# A nanobody against a Carboxylicivirga DUF4286 protein

The target was a DUF4286 family protein from Carboxylicivirga.

Target sequence: MYIFNTTFMIDNSITDDWKQWMNRNYIPTMKDLVKELRVELYEVMAVVQEGNTNYSCQMQCTKPEDIDTVNKYNAILVDNIKGKFGDKCLTFSSILNELKLG

Starting nanobody, numbered sequentially along the chain: EVQLLESGGGLVQPGGSLRLSCAASGFTDSGFGMSWVRQAPGKGPEWVSGIRSSGGTTYYADSVKGRFTISRDNSKNTLYLQMNSLRAEDTAVYYCARGLILDDGVTVYYDYRGQGTLVTVSS

Co-folded model of the target and the binder:
Amino acid sequence: MYIFNTTFMIDNSITDDWKQWMNRNYIPTMKDLVKELRVELYEVMAVVQEGNTNYSCQMQCTKPEDIDTVNKYNAILVDNIKGKFGDKCLTFSSILNELKLG
Amino acid sequence: EVQLLESGGGLVQPGGSLRLSCAASGFTDSGFGMSWVRQAPGKGPEWVSGIRSSGGTTYYADSVKGRFTISRDNSKNTLYLQMNSLRAEDTAVYYCARGLILDDGVTVYYDYRGQGTLVTVSS
């Protein structure tokens, strides 16, 4: 199992707009492009910078080729939202492979 | 290989109608949105209309709203543009394009475009 994680660092002033974009654009578009994509969205509880909240969006894929698709279209969609909000929306993505211990 | 092939263009008098078709091959997934873009001689491309993958929501440029209708038939993998009340300024090469269309109608990505079909509106 693979996880494509994107951390969104969101200025509190745009949180409602960003949540709408996630719910109306980002998540539905990714689910249309990758069959059986599971998406989980979390608030990161640790405060890294005042006035900002971090969110972790985890997209779970069973096939390696789905990770390539998610990676490609994530870059496109994230560029769109960064263009809209500038420094108020910063992102970092990573690809995770499940470890099985024991 | 993804391929898009436009057809249905031609010469028409002002006030007339045409229906453009875009046959898609190499993909059957309706996960992408589809758009019509036109380019008049010596001008840059102009977005005309789009249809989203989810829900089939349609969008139109102000210049064509009320006169043009976009539709798709997923069973035939075909996109259509019905053009009514044609004007001289509608003269252009019309292209269909595959991409990602947001909920406000903005297309943020195009990955494939056809060769285009010429529409000439002239007396």
């Amino acid at each position: 199992m693979y996880i494509f994680n994107t951390t969104f660092m969101i200025d509190n002033s745009i949180t409602d707009d960003w949540k709408q974009w996630m719910n109306r654009n980002y998540i539905p578009t990714m689910k249309d492009l990758v069959k059986e994509l599971r998406v989980e969205l979390y608030e990161v509880m640790a405060v890294v910078q005042e006035g900002n909240t971090n969110y972790s969006c985890q997209m779970q894929c069973t096939k390696p080729e789905d990770i390539d698709t998610v990676n490609k279209y994530n870059a496109i969609l994230v560029d769109n939202i960064k263009g809209k909000f500038g420094d108020k929306c910063l992102t970092f993505s990573s690809i995770l492979n499940e470890l099985k211990l024991g | 290989e993804v391929q898009l092939l436009e057809s249905g263009g031609g010469l028409v008098q002002p006030g007339g109608s045409l229906r453009l078709s875009c046959a898609a091959s190499g993909f059957t997934d309706s996960g992408f949105g589809m758009s019509w873009v036109r380019q008049a001689p010596g001008k840059g491309p102009e977005w005309v209309s789009g249809i989203r993958s989810s829900g089939g929501t349609t969008y139109y440029a102000d210049s064509v709203k009320g006169r043009f209708t976009i539709s798709r038939d997923n069973s035939k993998n075909t996109l259509y543009l019905q053009m009514n009340s044609l004007r001289a300024e509608d003269t252009a090469v019309y292209y269909c394009a595959r991409g990602l269309i947001l909920d406000d109608g903005v297309t943020v990505y195009y990955d494939y475009r056809g060769q285009g079909t010429l529409v000439t509106v002239s007396s």

Every structure and outcome here came from computation, with nothing measured in an assay.

## The CDR loops

Step 1 made two replacements in the binder's CDR2, R52->Y and S53->Y, and the predicted verdict was weaker binding than the starting design. A charged side chain and a small polar one had both become aromatic rings. Neither design could be placed on the target with confidence, so no contacts explained the loss, and the starting design remained the incumbent.

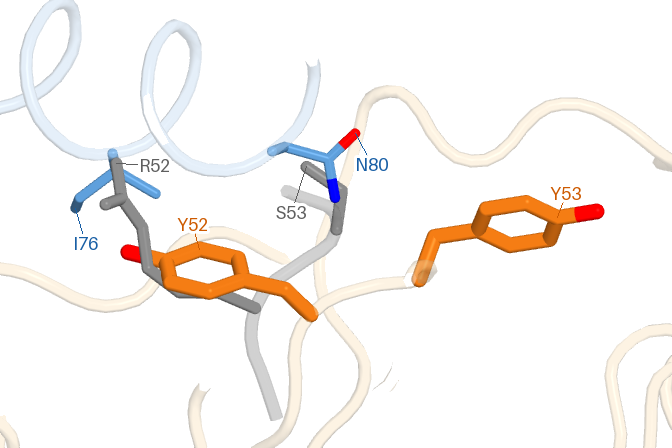
R52->Y and S53->Y near target I76 and N80, with the old binder laid onto the new pose, old side chains in gray, new ones in orange and target residues in blue. The close-ups each come from a single predicted structure, whose polar contacts are dashed; the description keeps to bonds found in a majority of the models.

Step 2 combined G31->A in CDR1, R52->Y in CDR2, and L100->F and Y109->L in CDR3, and the modelled consequence for complex formation was a loss. The binder's position was still uncertain, and the cost could not be assigned to any one of the four.

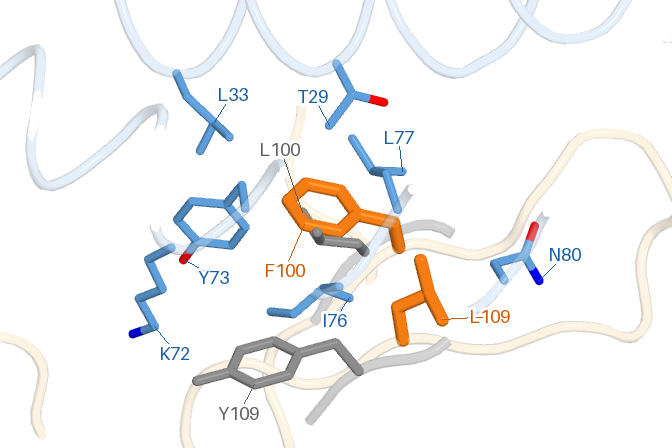
L100->F and Y109->L with target T29, L33, K72, Y73, I76, L77 and N80.

Step 3 put R52->E on the binder, and predicted binding went down against the incumbent. Reversing this charge was unfavorable on its own, though without a reliable complex no target partner could be identified.

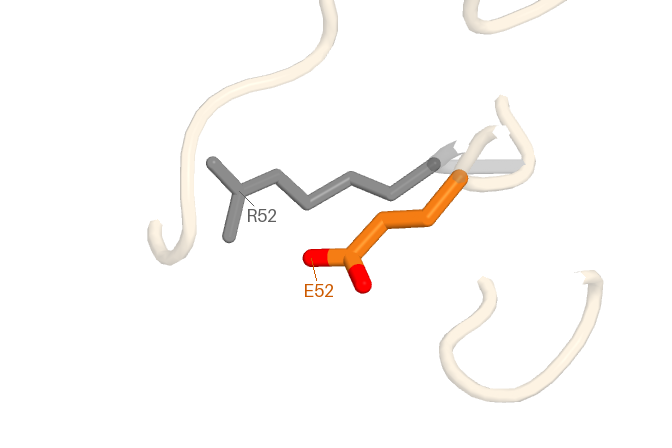
R52->E with the old binder laid onto the new pose and no target residue near enough to draw.

In step 4, Y109->V pushed expected binding downward. Valine kept some hydrophobic character in CDR3 but gave up the ring and hydroxyl. The placement was too doubtful to show whether either had mattered.

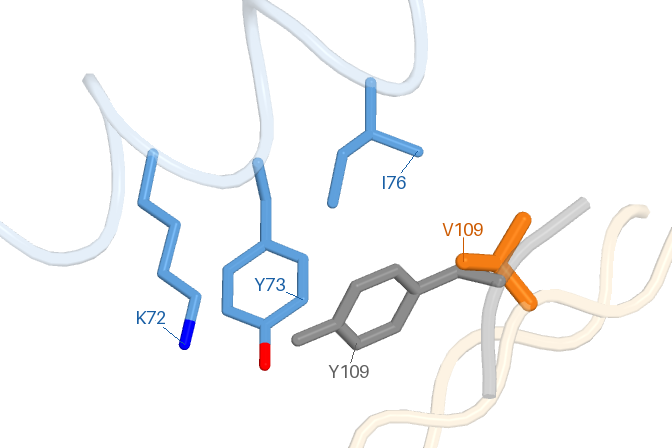
Y109->V beside target K72, Y73 and I76.

Step 5 compared L100->F with the incumbent, and the computed outcome was negative for binding. A larger, flat hydrophobe in CDR3 left the binder's orientation unresolved, so the result had no structural explanation.

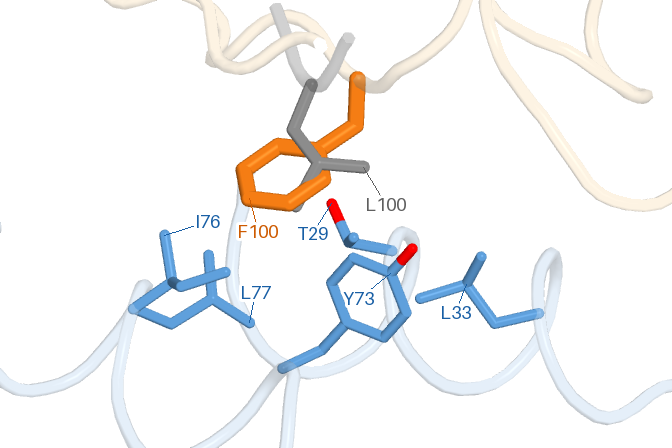
L100->F among target T29, L33, Y73, I76 and L77.

With F32->W, S54->K, D103->Q and V108->T in step 6, the binder was predicted to grip the target worse. These enlarged a CDR1 ring, added a positive charge to CDR2, and removed an acid and added a hydroxyl in CDR3. No trustworthy complex emerged, and their effects could not be separated.

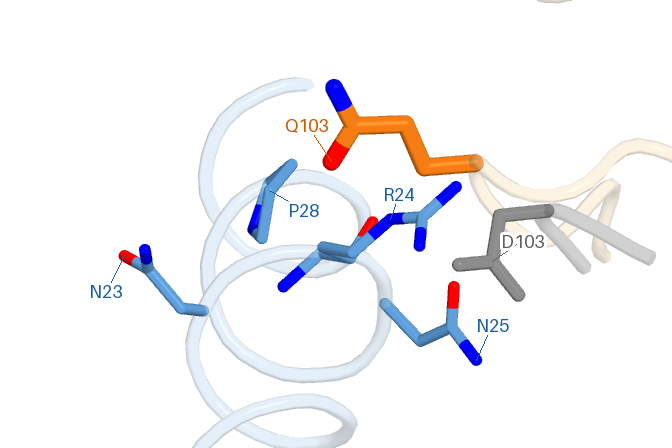
D103->Q near target N23, R24, N25 and P28.

Step 7 made the replacement L100->I, and the prediction was stronger binding. The binder now had a well-defined position on a largely helical face of the target, with I100 resting against target L33 and Y73. Isoleucine has the same atoms as leucine but branches closer to the backbone. Since the bulkier phenylalanine had done worse, the likely advantage was a shape that suited this hydrophobic patch. This design became the incumbent.

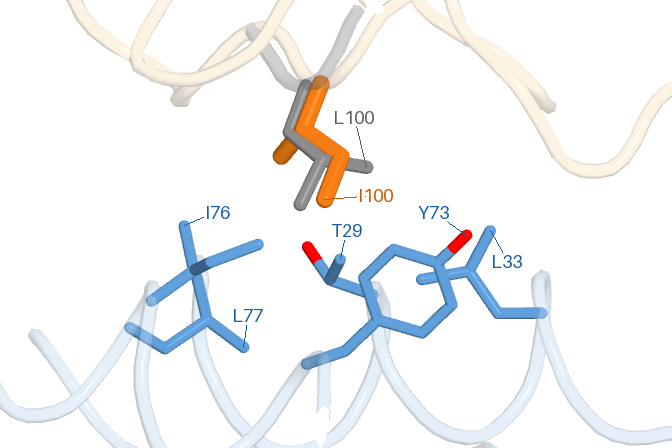
L100->I among target T29, L33, Y73, I76 and L77.

## The polar stretch from target R24 to D32

Step 8 paired R52->Y with L102->T, at a large predicted cost to complex formation. In the incumbent, binder R52 hydrogen-bonded to target N25 and the backbone of target R24, while binder L102 lay against that same asparagine. The variant could no longer be placed reliably. Tyrosine cannot reproduce arginine's array of donors, and threonine offers less packing surface than leucine, so either could have been responsible.

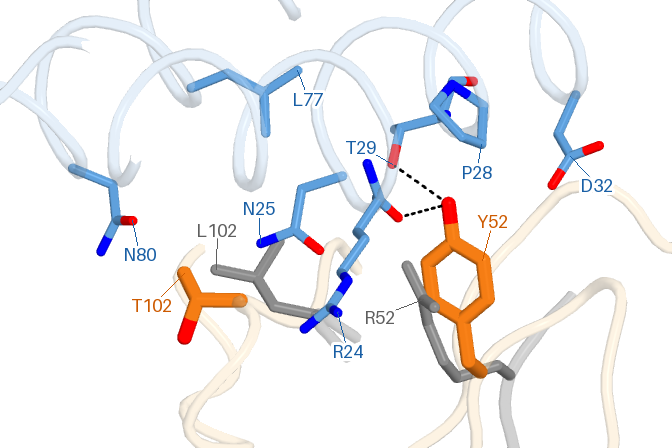
R52->Y and L102->T with target R24, N25, P28, T29, D32, L77 and N80.

Step 9 put S53->A and T107->V on the binder, and modelled binding went up. Binder S53 had both touched and hydrogen-bonded to target D32, and alanine kept only the packing. That bond was apparently dispensable, perhaps because binder S54 also supplied donors to the aspartate. Position 107 made no consistent target contact before or after. The contacts did not explain the gain or say which replacement earned it, and both were carried forward.

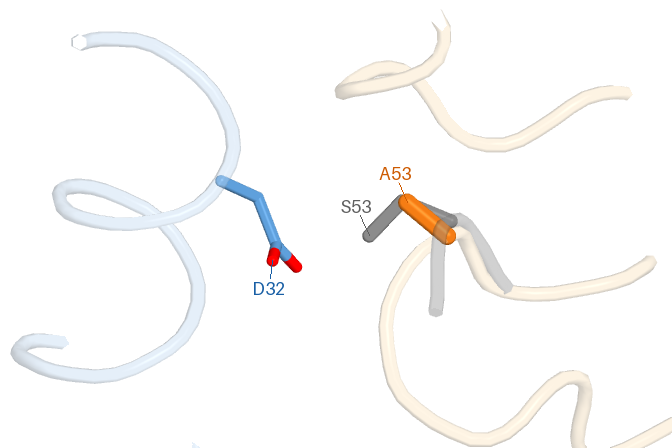
S53->A beside target D32.

In step 10, R52->Y and S54->Y drove predicted binding sharply downward. Binder S54 had held target D32 through both its backbone and its hydroxyl, an arrangement well suited to a small polar residue beside a carboxylate. Binder R52 had supplied the bonds to target R24 and N25. With tyrosines at both sites the complex lost its definition, plausibly because bulky rings disrupted one or both attachments.

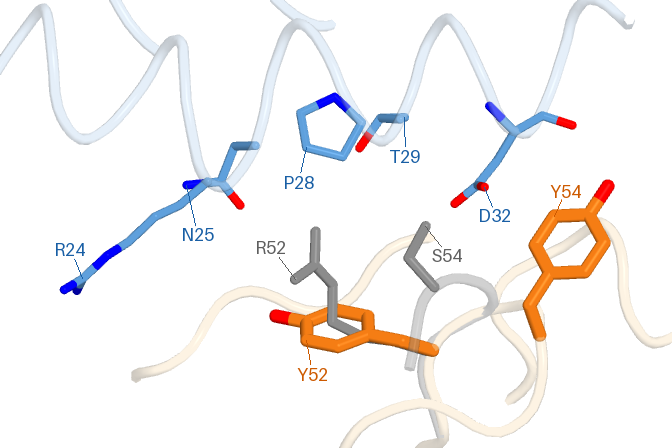
R52->Y and S54->Y, with the variant laid onto the earlier design's pose, near target R24, N25, P28, T29 and D32.

## CDR3 and the target helix from K72 to N80

Step 11 set V108->L against the incumbent, and computed binding was flat. Valine had touched target N80, and the longer leucine also reached target I76 and L77. The added hydrophobic contact brought no clear benefit in this background, so valine stayed.

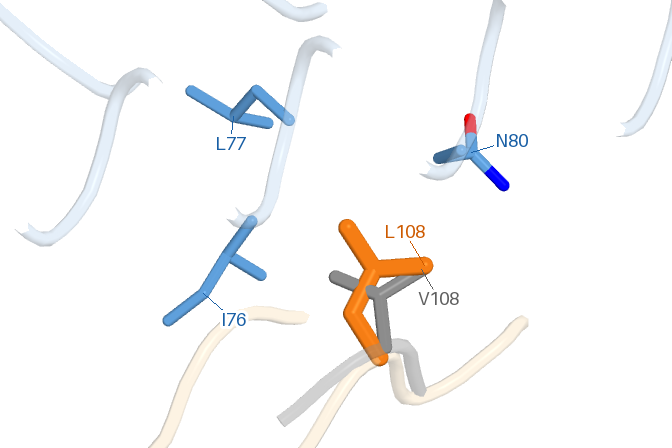
V108->L beside target I76, L77 and N80.

With F32->Y, R52->K, D103->E and Y109->E in step 12, the binder's expected grip was far worse. Binder F32 had shared the patch formed by target L33 and Y73. Binder D103 had nestled against target R24 and N25, bonding to the asparagine through backbone and side chain, in the same region that binder R52 engaged. Binder Y109 had hydrogen-bonded to target K72 and leaned on target Y73 and I76.

The variant had no dependable binding position. Three of the replacements looked conservative, but an added hydroxyl, a different charged tip or an extra methylene can each upset a close fit. The fourth removed a ring outright, and none could be singled out.

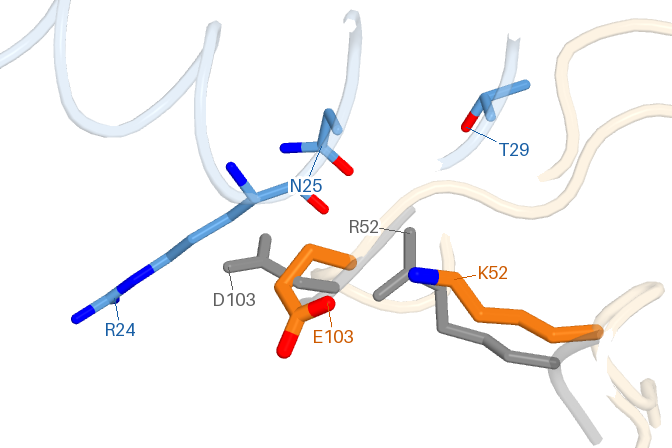
D103->E and R52->K near target R24, N25 and T29.

Step 13 made Y109->G alone, and the modelled verdict was destabilizing for binding. Glycine kept none of the tyrosine's contacts with target K72, Y73 and I76. Binder D111 gained a salt bridge to target K72 and a hydrogen bond to target Y73, but in this background those apparently fell short of compensating.

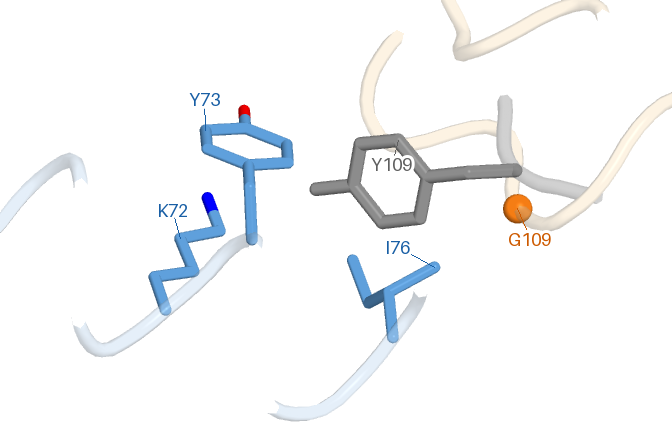
Y109->G beside target K72, Y73 and I76.

## CDR1 and the backbone of target D32

Step 14 brought G31->S and T57->S, with essentially no predicted difference to complex formation. Binder G31 had only grazed target D32 and L33, whereas serine hydrogen-bonded to the backbone of target D32. Position 57 had no lasting contact in either form. A new hydrogen bond may do little more than repay the cost of displacing water, which could explain the result. Neither replacement was kept.

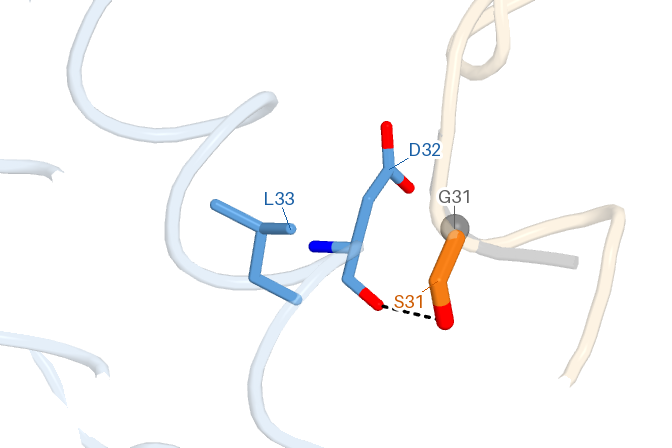
G31->S beside target D32 and L33.

Step 15 put G31->S and V106->T on the binder, and expected binding stayed level. The serine made the same backbone bond, while neither valine nor threonine at 106 engaged the target consistently. The incumbent was still the design from step 9.

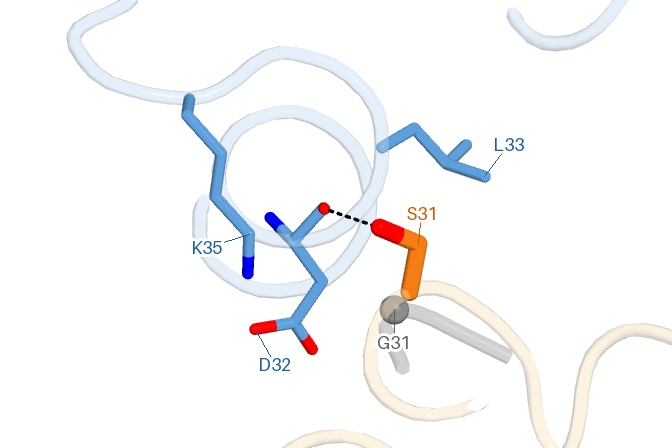
G31->S near target D32, L33 and K35.

## CDR3 across the helical face

In step 16, L102->Y pushed modelled binding steeply downward. The leucine had rested on target N25, and with tyrosine there the binder's placement became unreliable. This single replacement showed how sensitive a position with modest contacts could be. Together with the threonine in step 8, it suggested a preference for a medium-sized aliphatic side chain.

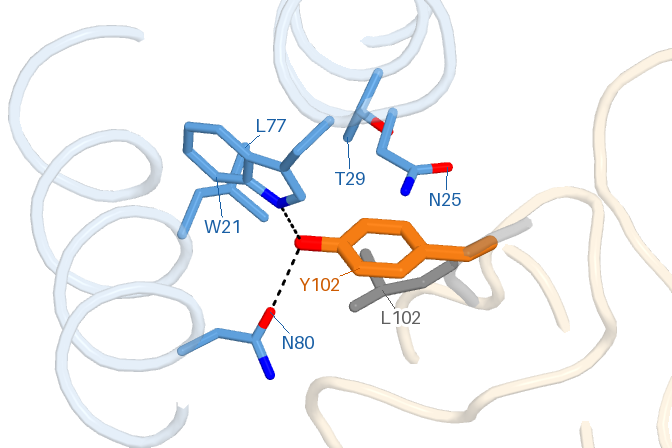
L102->Y among target W21, N25, T29, L77 and N80.

Step 17 compared V108->H with the incumbent, and the computed effect on binding was negative. Histidine kept the packing against target N80 and added a hydrogen bond to it, while binder L102 gained contact with target L77 and N80. These additions did not explain the loss. Since leucine had been tolerated at 108, the cost may have come from partly burying a polar ring.

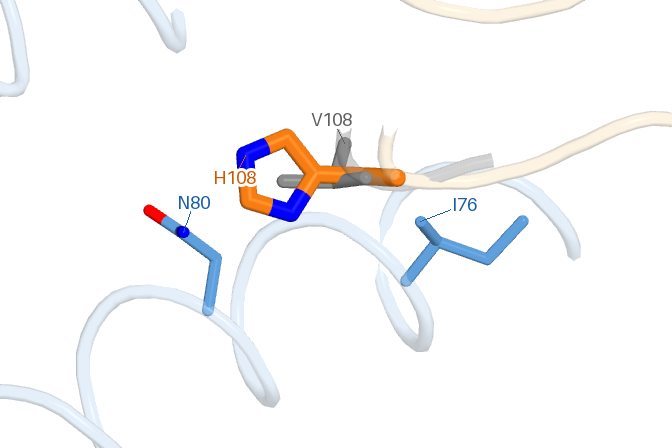
V108->H beside target I76 and N80.

With G31->S, V106->T, V108->L and Y109->G in step 18, the binder was predicted to grip the target better. Binder S31 bonded to the backbone of target D32, and binder L108 spread across target I76, L77 and N80. Binder T106 and G109 made no persistent contact. With the tyrosine's interactions gone, binder D111 formed a salt bridge to target K72, and binder R98 hydrogen-bonded to target Y73, though its positive charge also came close to that lysine.

Three of these replacements had appeared in neutral steps, and Y109->G alone had been unfavorable, so their effects seemed to depend on one another. Perhaps leucine covered target I76 in the tyrosine's absence while glycine let the loop adjust, but no variant isolated that pair. All four entered the incumbent.

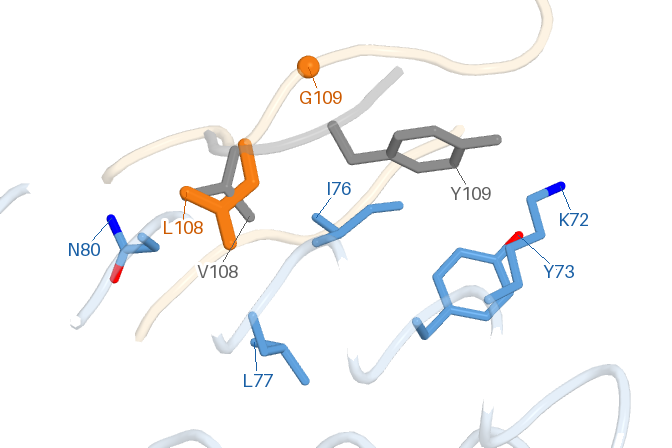
V108->L and Y109->G with target K72, Y73, I76, L77 and N80.

Step 19 made the replacement Y110->L, and the predicted verdict was stabilizing for binding. Neither side chain at this CDR3 position held a steady contact with the target. Binder R98 lost its bond to target Y73, and binder L108 lost its contact with target L77. The contacts therefore did not account for the gain, which may have reflected an indirect effect on loop shape. The leucine was kept.

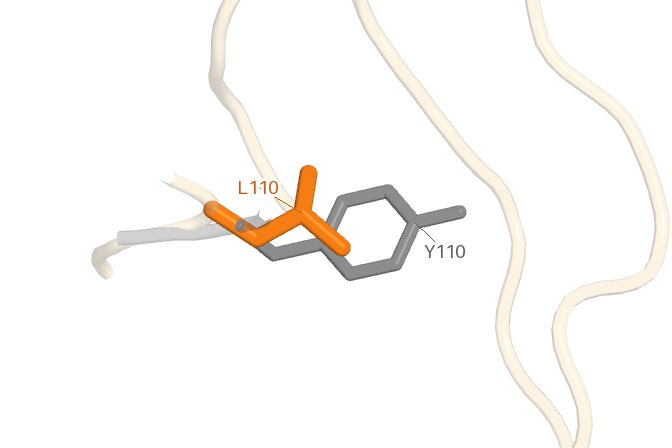
Y110->L, with no target residue near enough to draw.

## The whole interface

The step 19 design was the best overall, with far better predicted binding than the start and a confidently modelled interface. It carried G31->S, S53->A, L100->I, V106->T, T107->V, V108->L, Y109->G and Y110->L.

Final sequence: EVQLLESGGGLVQPGGSLRLSCAASGFTDSSFGMSWVRQAPGKGPEWVSGIRASGGTTYYADSVKGRFTISRDNSKNTLYLQMNSLRAEDTAVYYCARGIILDDGTVLGLDYRGQGTLVTVSS

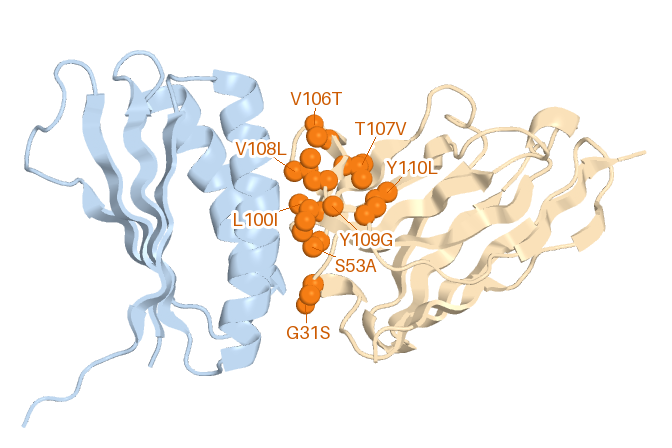
The final complex, with the target in pale blue, the binder in pale orange and side chains that differ from the start as orange spheres.

The predictions favored a closely fitted hydrophobic center flanked by polar attachments. At the center, binder I100 lay against target T29, L33 and Y73, with the ring of binder F32 sharing the last two. Binder R52 and D103 supplied hydrogen bonds around target R24 and N25, supported by the aliphatic binder L102. Small residues, binder S31, A53 and S54, surrounded target D32, and binder L108 covered target I76 and N80.

The predictions disfavored the aromatic replacements tried at binder positions 100 and 102, and histidine at 108. Every variant that replaced R52 also fared worse, although most carried other changes. Glycine at 109 was favored only in combination, and leucine at 110 helped without steady target contact. Extra contacts alone did not reliably improve predicted binding, which was best served by keeping the R52, S54 and D103 attachments, with aliphatic side chains at 100, 102 and 108.